# An antibody Fv against a Mycolicibacterium DUF1918 protein

The binder covers a surface of short strands and loops on a DUF1918 domain-containing protein from Mycolicibacterium, where a largely hydrophobic patch lies beside an acidic helix. All structures and binding outcomes here are computed estimates, and none has been measured.

Target: MKERRYNGFEYIDVEDYEIGDRVIARYDAHLGPGKIVDVRDVCGVDLYIVKFDDPGRADGGYTDDALKRARTAGG

Starting Fv: VH: EVQLVQSGAEVKKPGDSLKISCKGSGYFSTPEYIGWVRQKPGKGLEWMGIIRPSRSNTRYSPSSLGQVSISVDKSISTAYLQWSSLKASDTAMYYCARFSFGGPSPYGSLLFDYWGQGTLVTVSS VL: QSVLTQPPSVSAAPGQKVTISCSGSNSNFGSYSVSWYQQLPETAPKLLIYENNKRPSGIPDRFSGSKSGTSATLGITGLQTGDEADYYCGTSDSSLKASVFGTGTKVTVL

Computed backbone of the complex, before any changes:
């Protein structure tokens, strides 16, 4: 499901994500792409655990509005 | 600055309905997670539940589930706490608070970083 | 039915140090970080410590936090009369699927 949100800087699409989806941390794009490997429930907030492709990167936890889909075609 | 402004104090009788409000304002219109916390007279803080306004999904504490309703009107950035039938034991100070992340930790950093001023609800027969 | 237990009160003279313990379990401190809240008399709570030991902007470094195993501790050094307040630990709990607060500790400055 998509929603369009203003985050104080830009309008963004907030998507529904699943384990296995390829993503970029929207506000830490320098970390490169990664894959959602787990979803933790923190008091009703879904926290998506991202394992980055770069093996030197620690896993990160993100809400859906802090993620965007990594490009898969044409890119 | 982020502000949470709550509706005024309420004096009610058992059996009355009530809806209290929490209006968010600030320089962001990003989705916020709004939680409700009650404090009965002379007692500690008790988490009641949380709502994400953008998706209108809620989580209730075990003691609040089925006892109150948390909702949101996204068009005016306002969250609500609502009773269909108040009890004397509902007498308490009710706070809304922003429930947010501290950072991108895989272990979760959810915390209440901004609090409303509180709404005192007195229910007496 | 609090899952996080704190001493009801602690006290010390001005300038001294107090510590406030918060006892939890694997379902909360085993998986989640601790936060601490200060509630001055007749005011709303205020965030004091997050992610176990971090201070928001504006919180002086005489407030400190730690978490080890299933216990957390708030430390206050250089105790001042303005520190008289109730203090609450907070975290998430996976068994309750809820946020939880500790029982609260009143700090008294002698």
């Amino acid at each position: 499901m998509k929603e369009r949100r203003y985050n104080g800087f830009e309008y963004i699409d907030v998507e529904d994500y699943e384990i296995g989806d390829r993503v970029i941390a929207r506000y830490d794009a320098h970390l490169g792409p990664g894959k959602i490997v787990d979803v933790r429930d923190v008091c009703g907030v879904d926290l998506y655990i991202v394992k980055f492709d770069d093996p030197g990167r620690a896993d990160g936890g993100y809400t859906d509005d802090a993620l965007k889909r990594a490009r898969t075609a044409g890119g | 600055e982020v502000q949470l402004v709550q509706s005024g104090a309420e004096v009610k009788k058992p059996g009355d309905s009530l809806k209290i409000s929490c209006k968010g304002s600030g320089y962001f219109s990003t989705p916020e997670y709004i939680g409700w916390v009650r404090q009965k007279p002379g007692k500690g803080l008790e988490w009641m539940g949380i709502i994400r306004p953008s998706r209108s999904n809620t989580r209730y504490s075990p003691s609040s589930l089925g006892q109150v309703s948390i909702s949101v009107d996204k068009s005016i950035s306002t969250a609500y706490l609502q009773w269909s039938s108040l009890k004397a034991s509902d007498t308490a100070m009710y706070y809304c608070a922003r429930f947010s992340f501290g950072g991108p930790s895989p272990y979760g950093s959810l915390l209440f970083d901004y609090w409303g001023q509180g709404t005192l609800v007195t229910v007496s027969s | 039915q609090s899952v996080l237990t704190q001493p009801p009160s602690v006290s010390a003279a001005p300038g001294q140090k107090v510590t406030i313990s918060c006892s939890g379990s694997n379902s909360n401190f085993g998986s989640y970080s601790v936060s601490w809240y200060q509630q001055l008399p007749e005011t709303a709570p205020k965030l004091l410590i997050y992610e176990n030991n971090k201070r928001p902007s504006g919180i002086p470094d005489r407030f400190s936090g730690s978490k080890s195993g299933t216990s957390a501790t708030l430390g206050i050094t250089g105790l001042q009369t303005g520190d008289e307040a109730d203090y609450y630990c907070g975290t998430s709990d996976s068994s309750l699927k809820a946020s939880v607060f500790g029982t609260g500790t009143k700090v008294t400055v002698l």

Numbering runs sequentially along each chain, with no antibody scheme. At the start, CDR-H3 lies across target V42, V45 and L47, CDR-H2 arginines pair with aspartates including helical D64 and D65, and CDR-L1 hydrogen-bonds to the backbone at R40 and D41. Each design is compared with the template, the best design so far.

## 1. Heavy-chain S29V + L110Q

S29V + L110Q comes out level with the template in the prediction and is not kept. Heavy-chain S29, in CDR-H1, has no steady contact, while L110, in CDR-H3, packs against target V42. Glutamine would put a polar amide beside that valine, but the variant cannot be placed reliably, so its contacts are unknown.

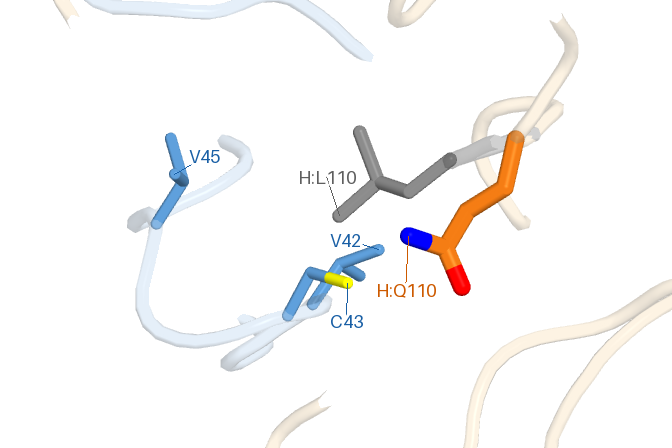
Heavy-chain L110Q near target V42, C43 and V45, with the old side chain gray, the new one orange and target residues blue. These views use one predicted model apiece and draw its polar contacts as dashes; the text counts only contacts that most of the models share.

## 2. Heavy-chain Y33W + R55W + light-chain A98I

Y33W + R55W + A98I falls behind in the prediction. In the template, heavy-chain Y33 rests on target V45, heavy-chain R55 forms salt bridges with D16 and D64, and light-chain A98 grazes C43. The bulkier replacements might crowd the interface, though without a trustworthy model none can be singled out.

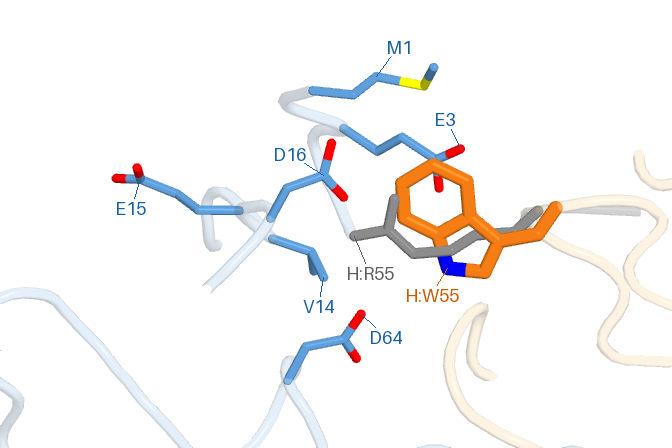
Heavy-chain R55W near target E3, D16 and D64, with the variant laid onto the earlier pose.

## 3. Heavy-chain R59N

With R59N, the design comes out ahead in the prediction and becomes the template. This CDR-H2 arginine forms a salt bridge with target D41 and lies against C43 and G44. Asparagine gives up the bridge, stays against G44 and hydrogen-bonds to the C43 backbone. A short amide plausibly fits this loop better than a long, flexible cation.

Elsewhere, heavy-chain P31 gains packing on target Y27 and heavy-chain E32 a backbone hydrogen bond with N7, while heavy-chain P106 leaves G60.

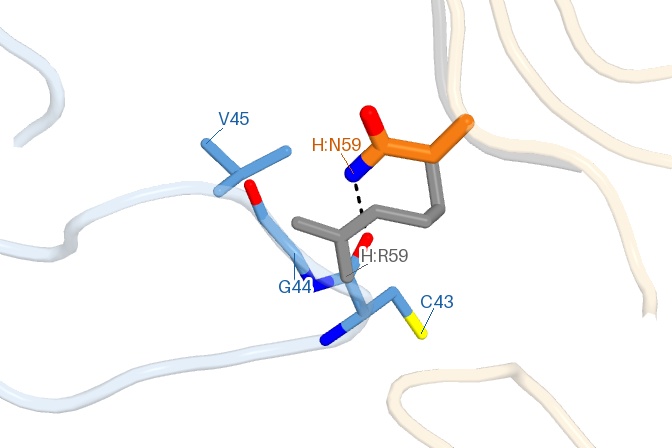
Heavy-chain R59N beside target C43, G44 and V45, with the old binder laid onto the new pose.

## 4. Light-chain S92T

The prediction puts S92T behind the template. The CDR-L3 serine only brushes target V42 and C43, and threonine adds just a methyl group. The variant's placement is uncertain, so contacts cannot explain the loss.

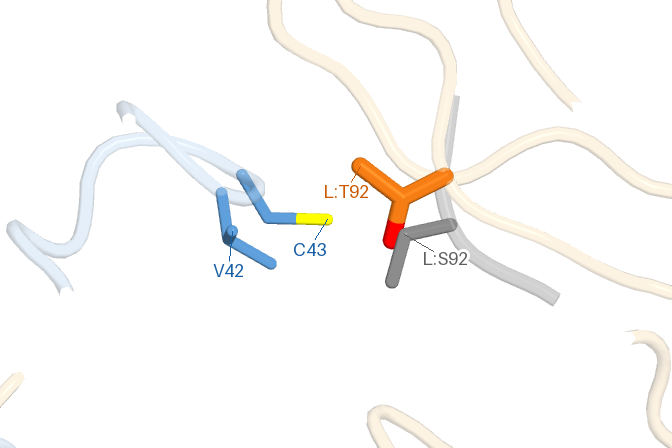
Light-chain S92T near target V42 and C43.

## 5. Heavy-chain F99M + P104Y

F99M + P104Y moves ahead in the prediction, and both CDR-H3 mutations are carried forward. Position 99 has no steady target contact with either side chain. Where P104 skims target D59 through Y62, tyrosine packs on Y62 and makes a backbone-to-backbone hydrogen bond with G61. An aromatic ring is a reasonable partner for Y62, but the mutations arrive together and neither can claim the gain.

Heavy-chain S54 also gains a hydrogen bond to target R5, P106 returns to G60 and L110 reaches V45. The recent CDR-H1 contacts with target Y27 and N7 disappear, as does heavy-chain Y33's packing on T63.

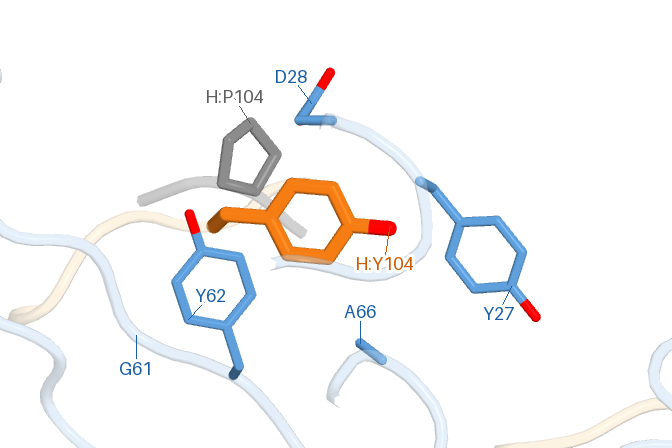
Heavy-chain P104Y near target G61, Y62 and A66, with the old binder laid onto the new pose.

## 6. Light-chain S92T

On this template, S92T neither gains nor loses in the prediction and is set aside. Threonine packs on target V42, which serine only brushes, but light-chain Y32 loses its own packing there. The two effects may cancel.

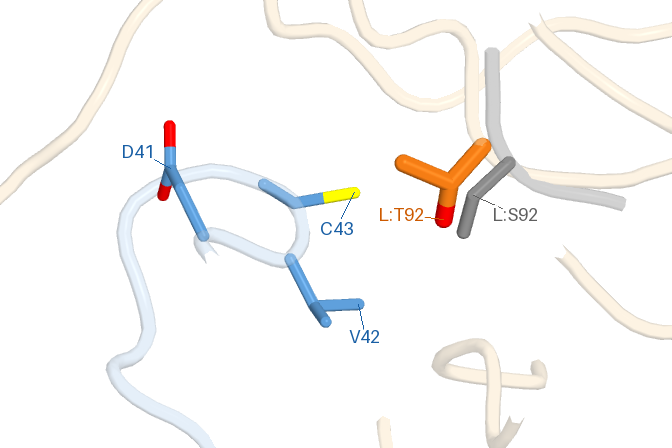
Light-chain S92T beside target D41, V42 and C43.

## 7. Heavy-chain N59R + F101L + Y104P

N59R + F101L + Y104P comes out behind in the prediction. Arginine recovers the salt bridge with target D41 at the cost of the C43 backbone bond. Heavy-chain F101 spans target V42, V45, L47 and T63, whereas the smaller leucine hardly reaches L47 and T63. Proline at 104 keeps the G61 bond and Y62 packing, so these do not require tyrosine. Thinner hydrophobic packing and the return of arginine are both plausible causes.

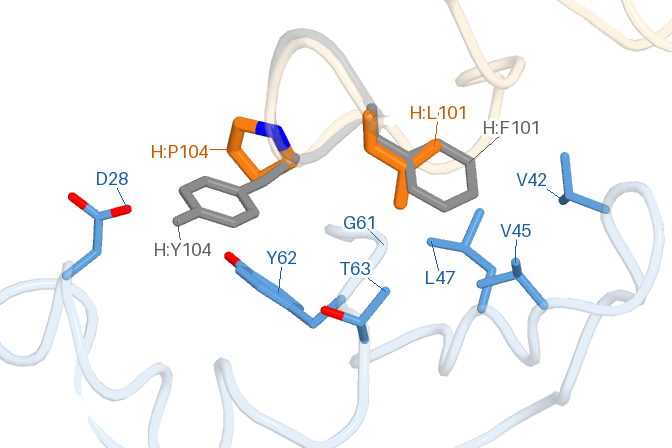
Heavy-chain Y104P and F101L near target V42, V45, L47, G61, Y62 and T63.

## 8. Heavy-chain F101Q + G108D + S109F

F101Q + G108D + S109F drops far behind in the prediction. No dependable complex emerges, so the explanation is tentative. Glutamine removes the ring from the hydrophobic patch, aspartate adds charge where heavy-chain G108 skims target R40, V42 and L47, and phenylalanine adds bulk where heavy-chain S109 grazes V42. Any of these could disturb how CDR-H3 sits.

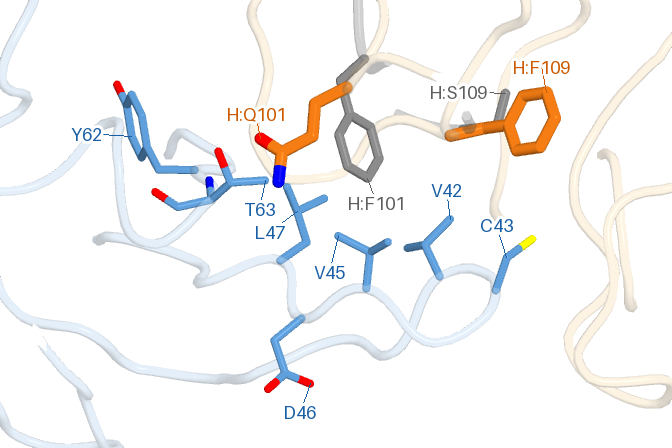
Heavy-chain F101Q and S109F near target V42, V45, L47 and T63, with the variant laid onto the earlier pose.

## 9. Heavy-chain R55T

R55T leaves the prediction about where it is, and the template stands. The arginine bridges to target E3, D16 and D64, but also sits near the like-charged R5. Threonine simply packs on R5, while the heavy-chain S54–R5 hydrogen bond and L110–V45 packing lapse. Relief from repulsion may offset the lost contacts.

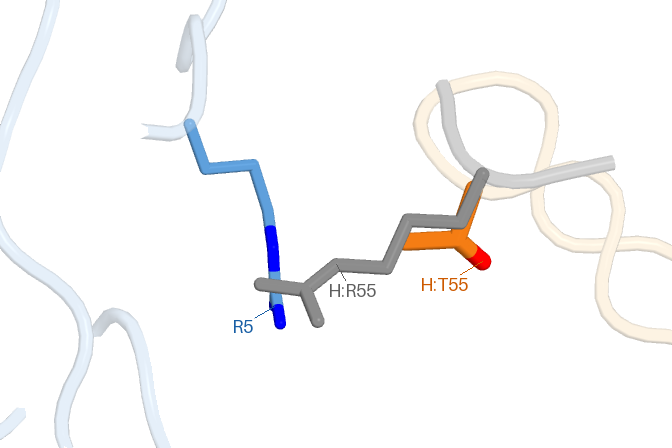
Heavy-chain R55T beside target R5, with the old binder laid onto the new pose.

## 10. Heavy-chain Y107R + L110F

Y107R + L110F ties with the template in the prediction and is not retained. Either residue at 107 only grazes target R40, and phenylalanine at 110 covers V42, C43 and V45 as leucine does. Heavy-chain Y104 gains target A66, but the S54–R5 bond and the N59–C43 and F101–V45 packing are lost. The larger hydrophobe appears to be tolerated.

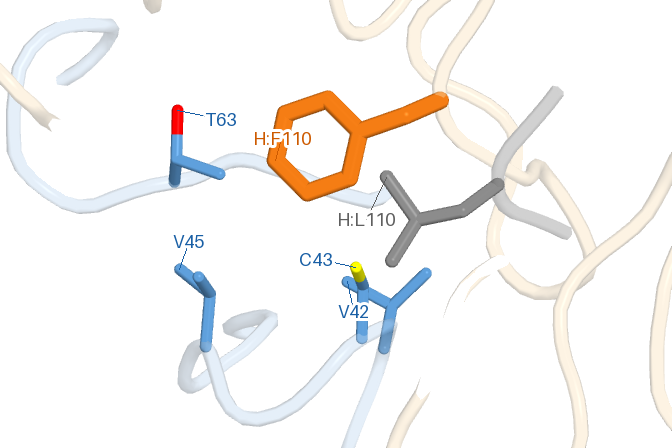
Heavy-chain L110F against target V42, C43 and V45.

## 11. Heavy-chain P31S + Y33G + S54E

For P31S + Y33G + S54E the prediction is essentially unchanged, so the template remains. Serine loosens proline's packing on target D65, glycine gives up tyrosine's contact with V45, and glutamate lies against R5 without serine's hydrogen bond. Heavy-chain R52 now packs on V45, perhaps standing in for the missing ring, but loses its D64 salt bridge. Heavy-chain R55 gains packing on R5.

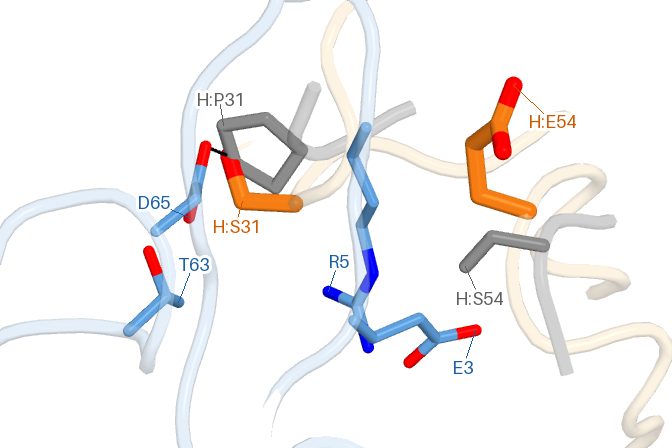
Heavy-chain S54E and P31S near target E3, R5, T63 and D65.

## 12. Heavy-chain P31S

Alone, P31S also comes out level in the prediction and is not adopted. Packing on target D65 gives way to a backbone hydrogen bond, an option opened by serine's amide hydrogen, which proline lacks. Heavy-chain L110 meanwhile loses its packing on C43.

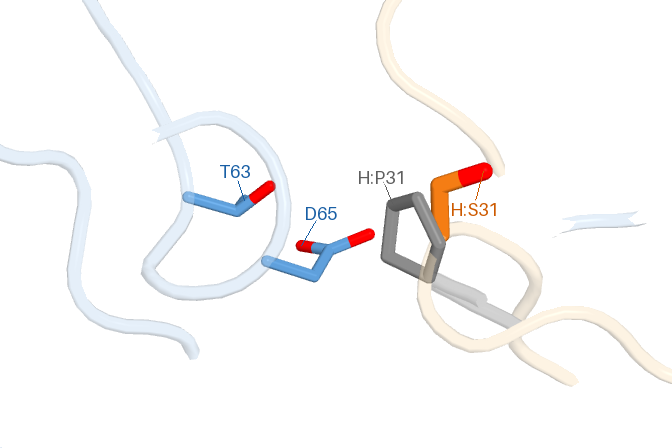
Heavy-chain P31S beside target T63 and D65.

## 13. Heavy-chain P31S + R55T + light-chain S92T

P31S + R55T + S92T comes out far ahead in the prediction and becomes the template. Heavy-chain S31 only brushes target D65, heavy-chain T55 trades the salt bridges for packing on R5, and light-chain T92 takes over V42 packing from light-chain Y32. Target R5 now hydrogen-bonds to heavy-chain T30 instead of S54.

Each mutation alone is neutral on the same template, so the gain belongs to a combination. Perhaps removing the proline and the nearby positive charge lets CDR-H1 settle against R5.

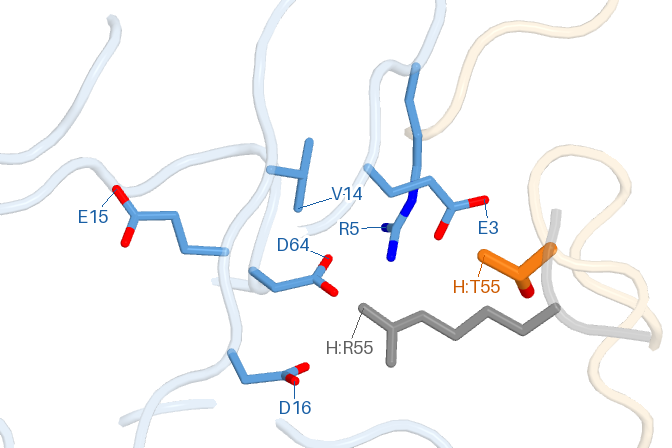
Heavy-chain R55T near target E3, R5, D16 and D64.

## 14. Light-chain S99G

S99G lands far behind in the prediction. Serine and glycine alike only graze target C43, and heavy-chain M99 and light-chain T92 even gain packing there. The losses are in CDR-H1: heavy-chain Y27 leaves target Y6, and T30 loses its backbone bond with Y6 and its packing on D65. A more flexible CDR-L3 might shift the whole Fv, though the local contacts do not show how.

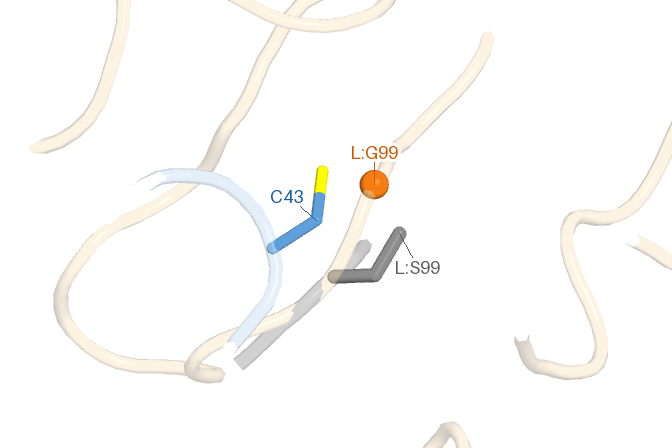
Light-chain S99G beside target C43.

## 15. Heavy-chain S105A + S109T + light-chain T92I

The prediction places S105A + S109T + T92I far behind. In the template, heavy-chain S105 skims target L47 and G61, heavy-chain S109 brushes V42, and light-chain T92 packs on V42. The mutations remove hydroxyls or add bulk near the hydrophobic patch, but the modelled complex is too uncertain to identify a cause.

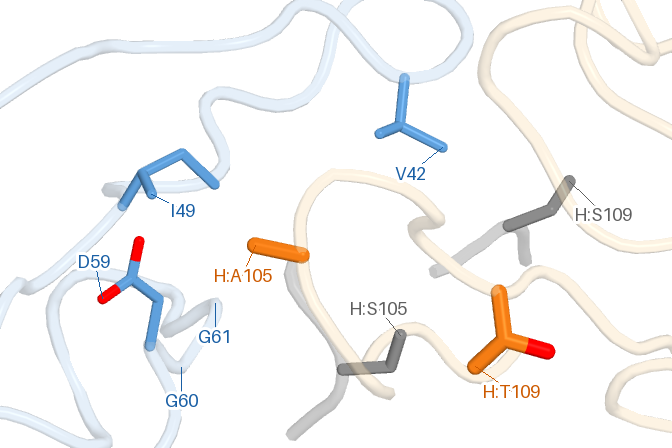
Heavy-chain S105A and S109T near target V42, G60 and G61, with the variant laid onto the earlier pose.

## What the predictions favor

Design 13 is the best overall, far ahead of the start in the prediction and with a confidently modelled interface. It carries heavy-chain P31S + R55T + R59N + F99M + P104Y and light-chain S92T.

Final Fv: VH: EVQLVQSGAEVKKPGDSLKISCKGSGYFSTSEYIGWVRQKPGKGLEWMGIIRPSTSNTNYSPSSLGQVSISVDKSISTAYLQWSSLKASDTAMYYCARMSFGGYSPYGSLLFDYWGQGTLVTVSS VL: QSVLTQPPSVSAAPGQKVTISCSGSNSNFGSYSVSWYQQLPETAPKLLIYENNKRPSGIPDRFSGSKSGTSATLGITGLQTGDEADYYCGTTDSSLKASVFGTGTKVTVL

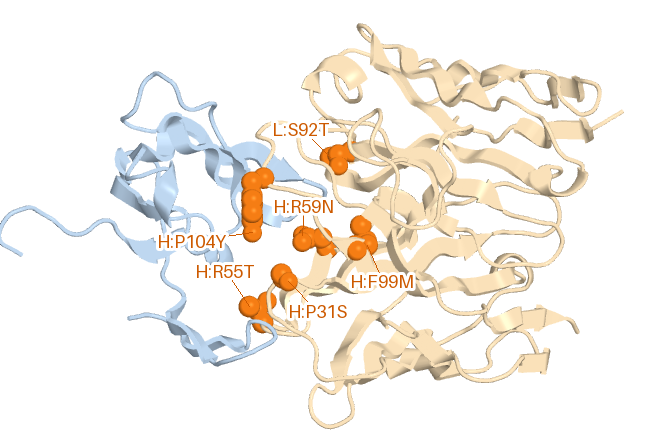
The final complex, with the target pale blue, the binder pale orange and side chains that differ from the start as orange spheres.

The predictions favor hydrophobic cover for target V42, V45 and L47: an aromatic ring at heavy-chain 101, leucine or phenylalanine at 110, and light-chain T92 at the edge. Heavy-chain Y104 and P106 extend this over target Y62 and I49.

Around that patch, they favor hydrogen bonds to the target's backbone. Heavy-chain P106 and light-chain S31 meet R40, light-chain Y32 meets D41, heavy-chain Y104 meets G61, and the short amide of heavy-chain N59 meets the C43–G44 loop. Heavy-chain Y27 and T30 hold target Y6, with small polar residues at 30 and 55 against R5.

Heavy-chain R52 keeps its salt bridges to target D64 and D65, but the predictions prefer neutral side chains to arginine at 59 and, alongside heavy-chain S31 and light-chain T92, at 55. They argue against glycine at light-chain 99 and, less certainly because other mutations accompany them, against replacing heavy-chain F101 or adding bulk around target V42 at heavy-chain 109 or beyond threonine at light-chain 92.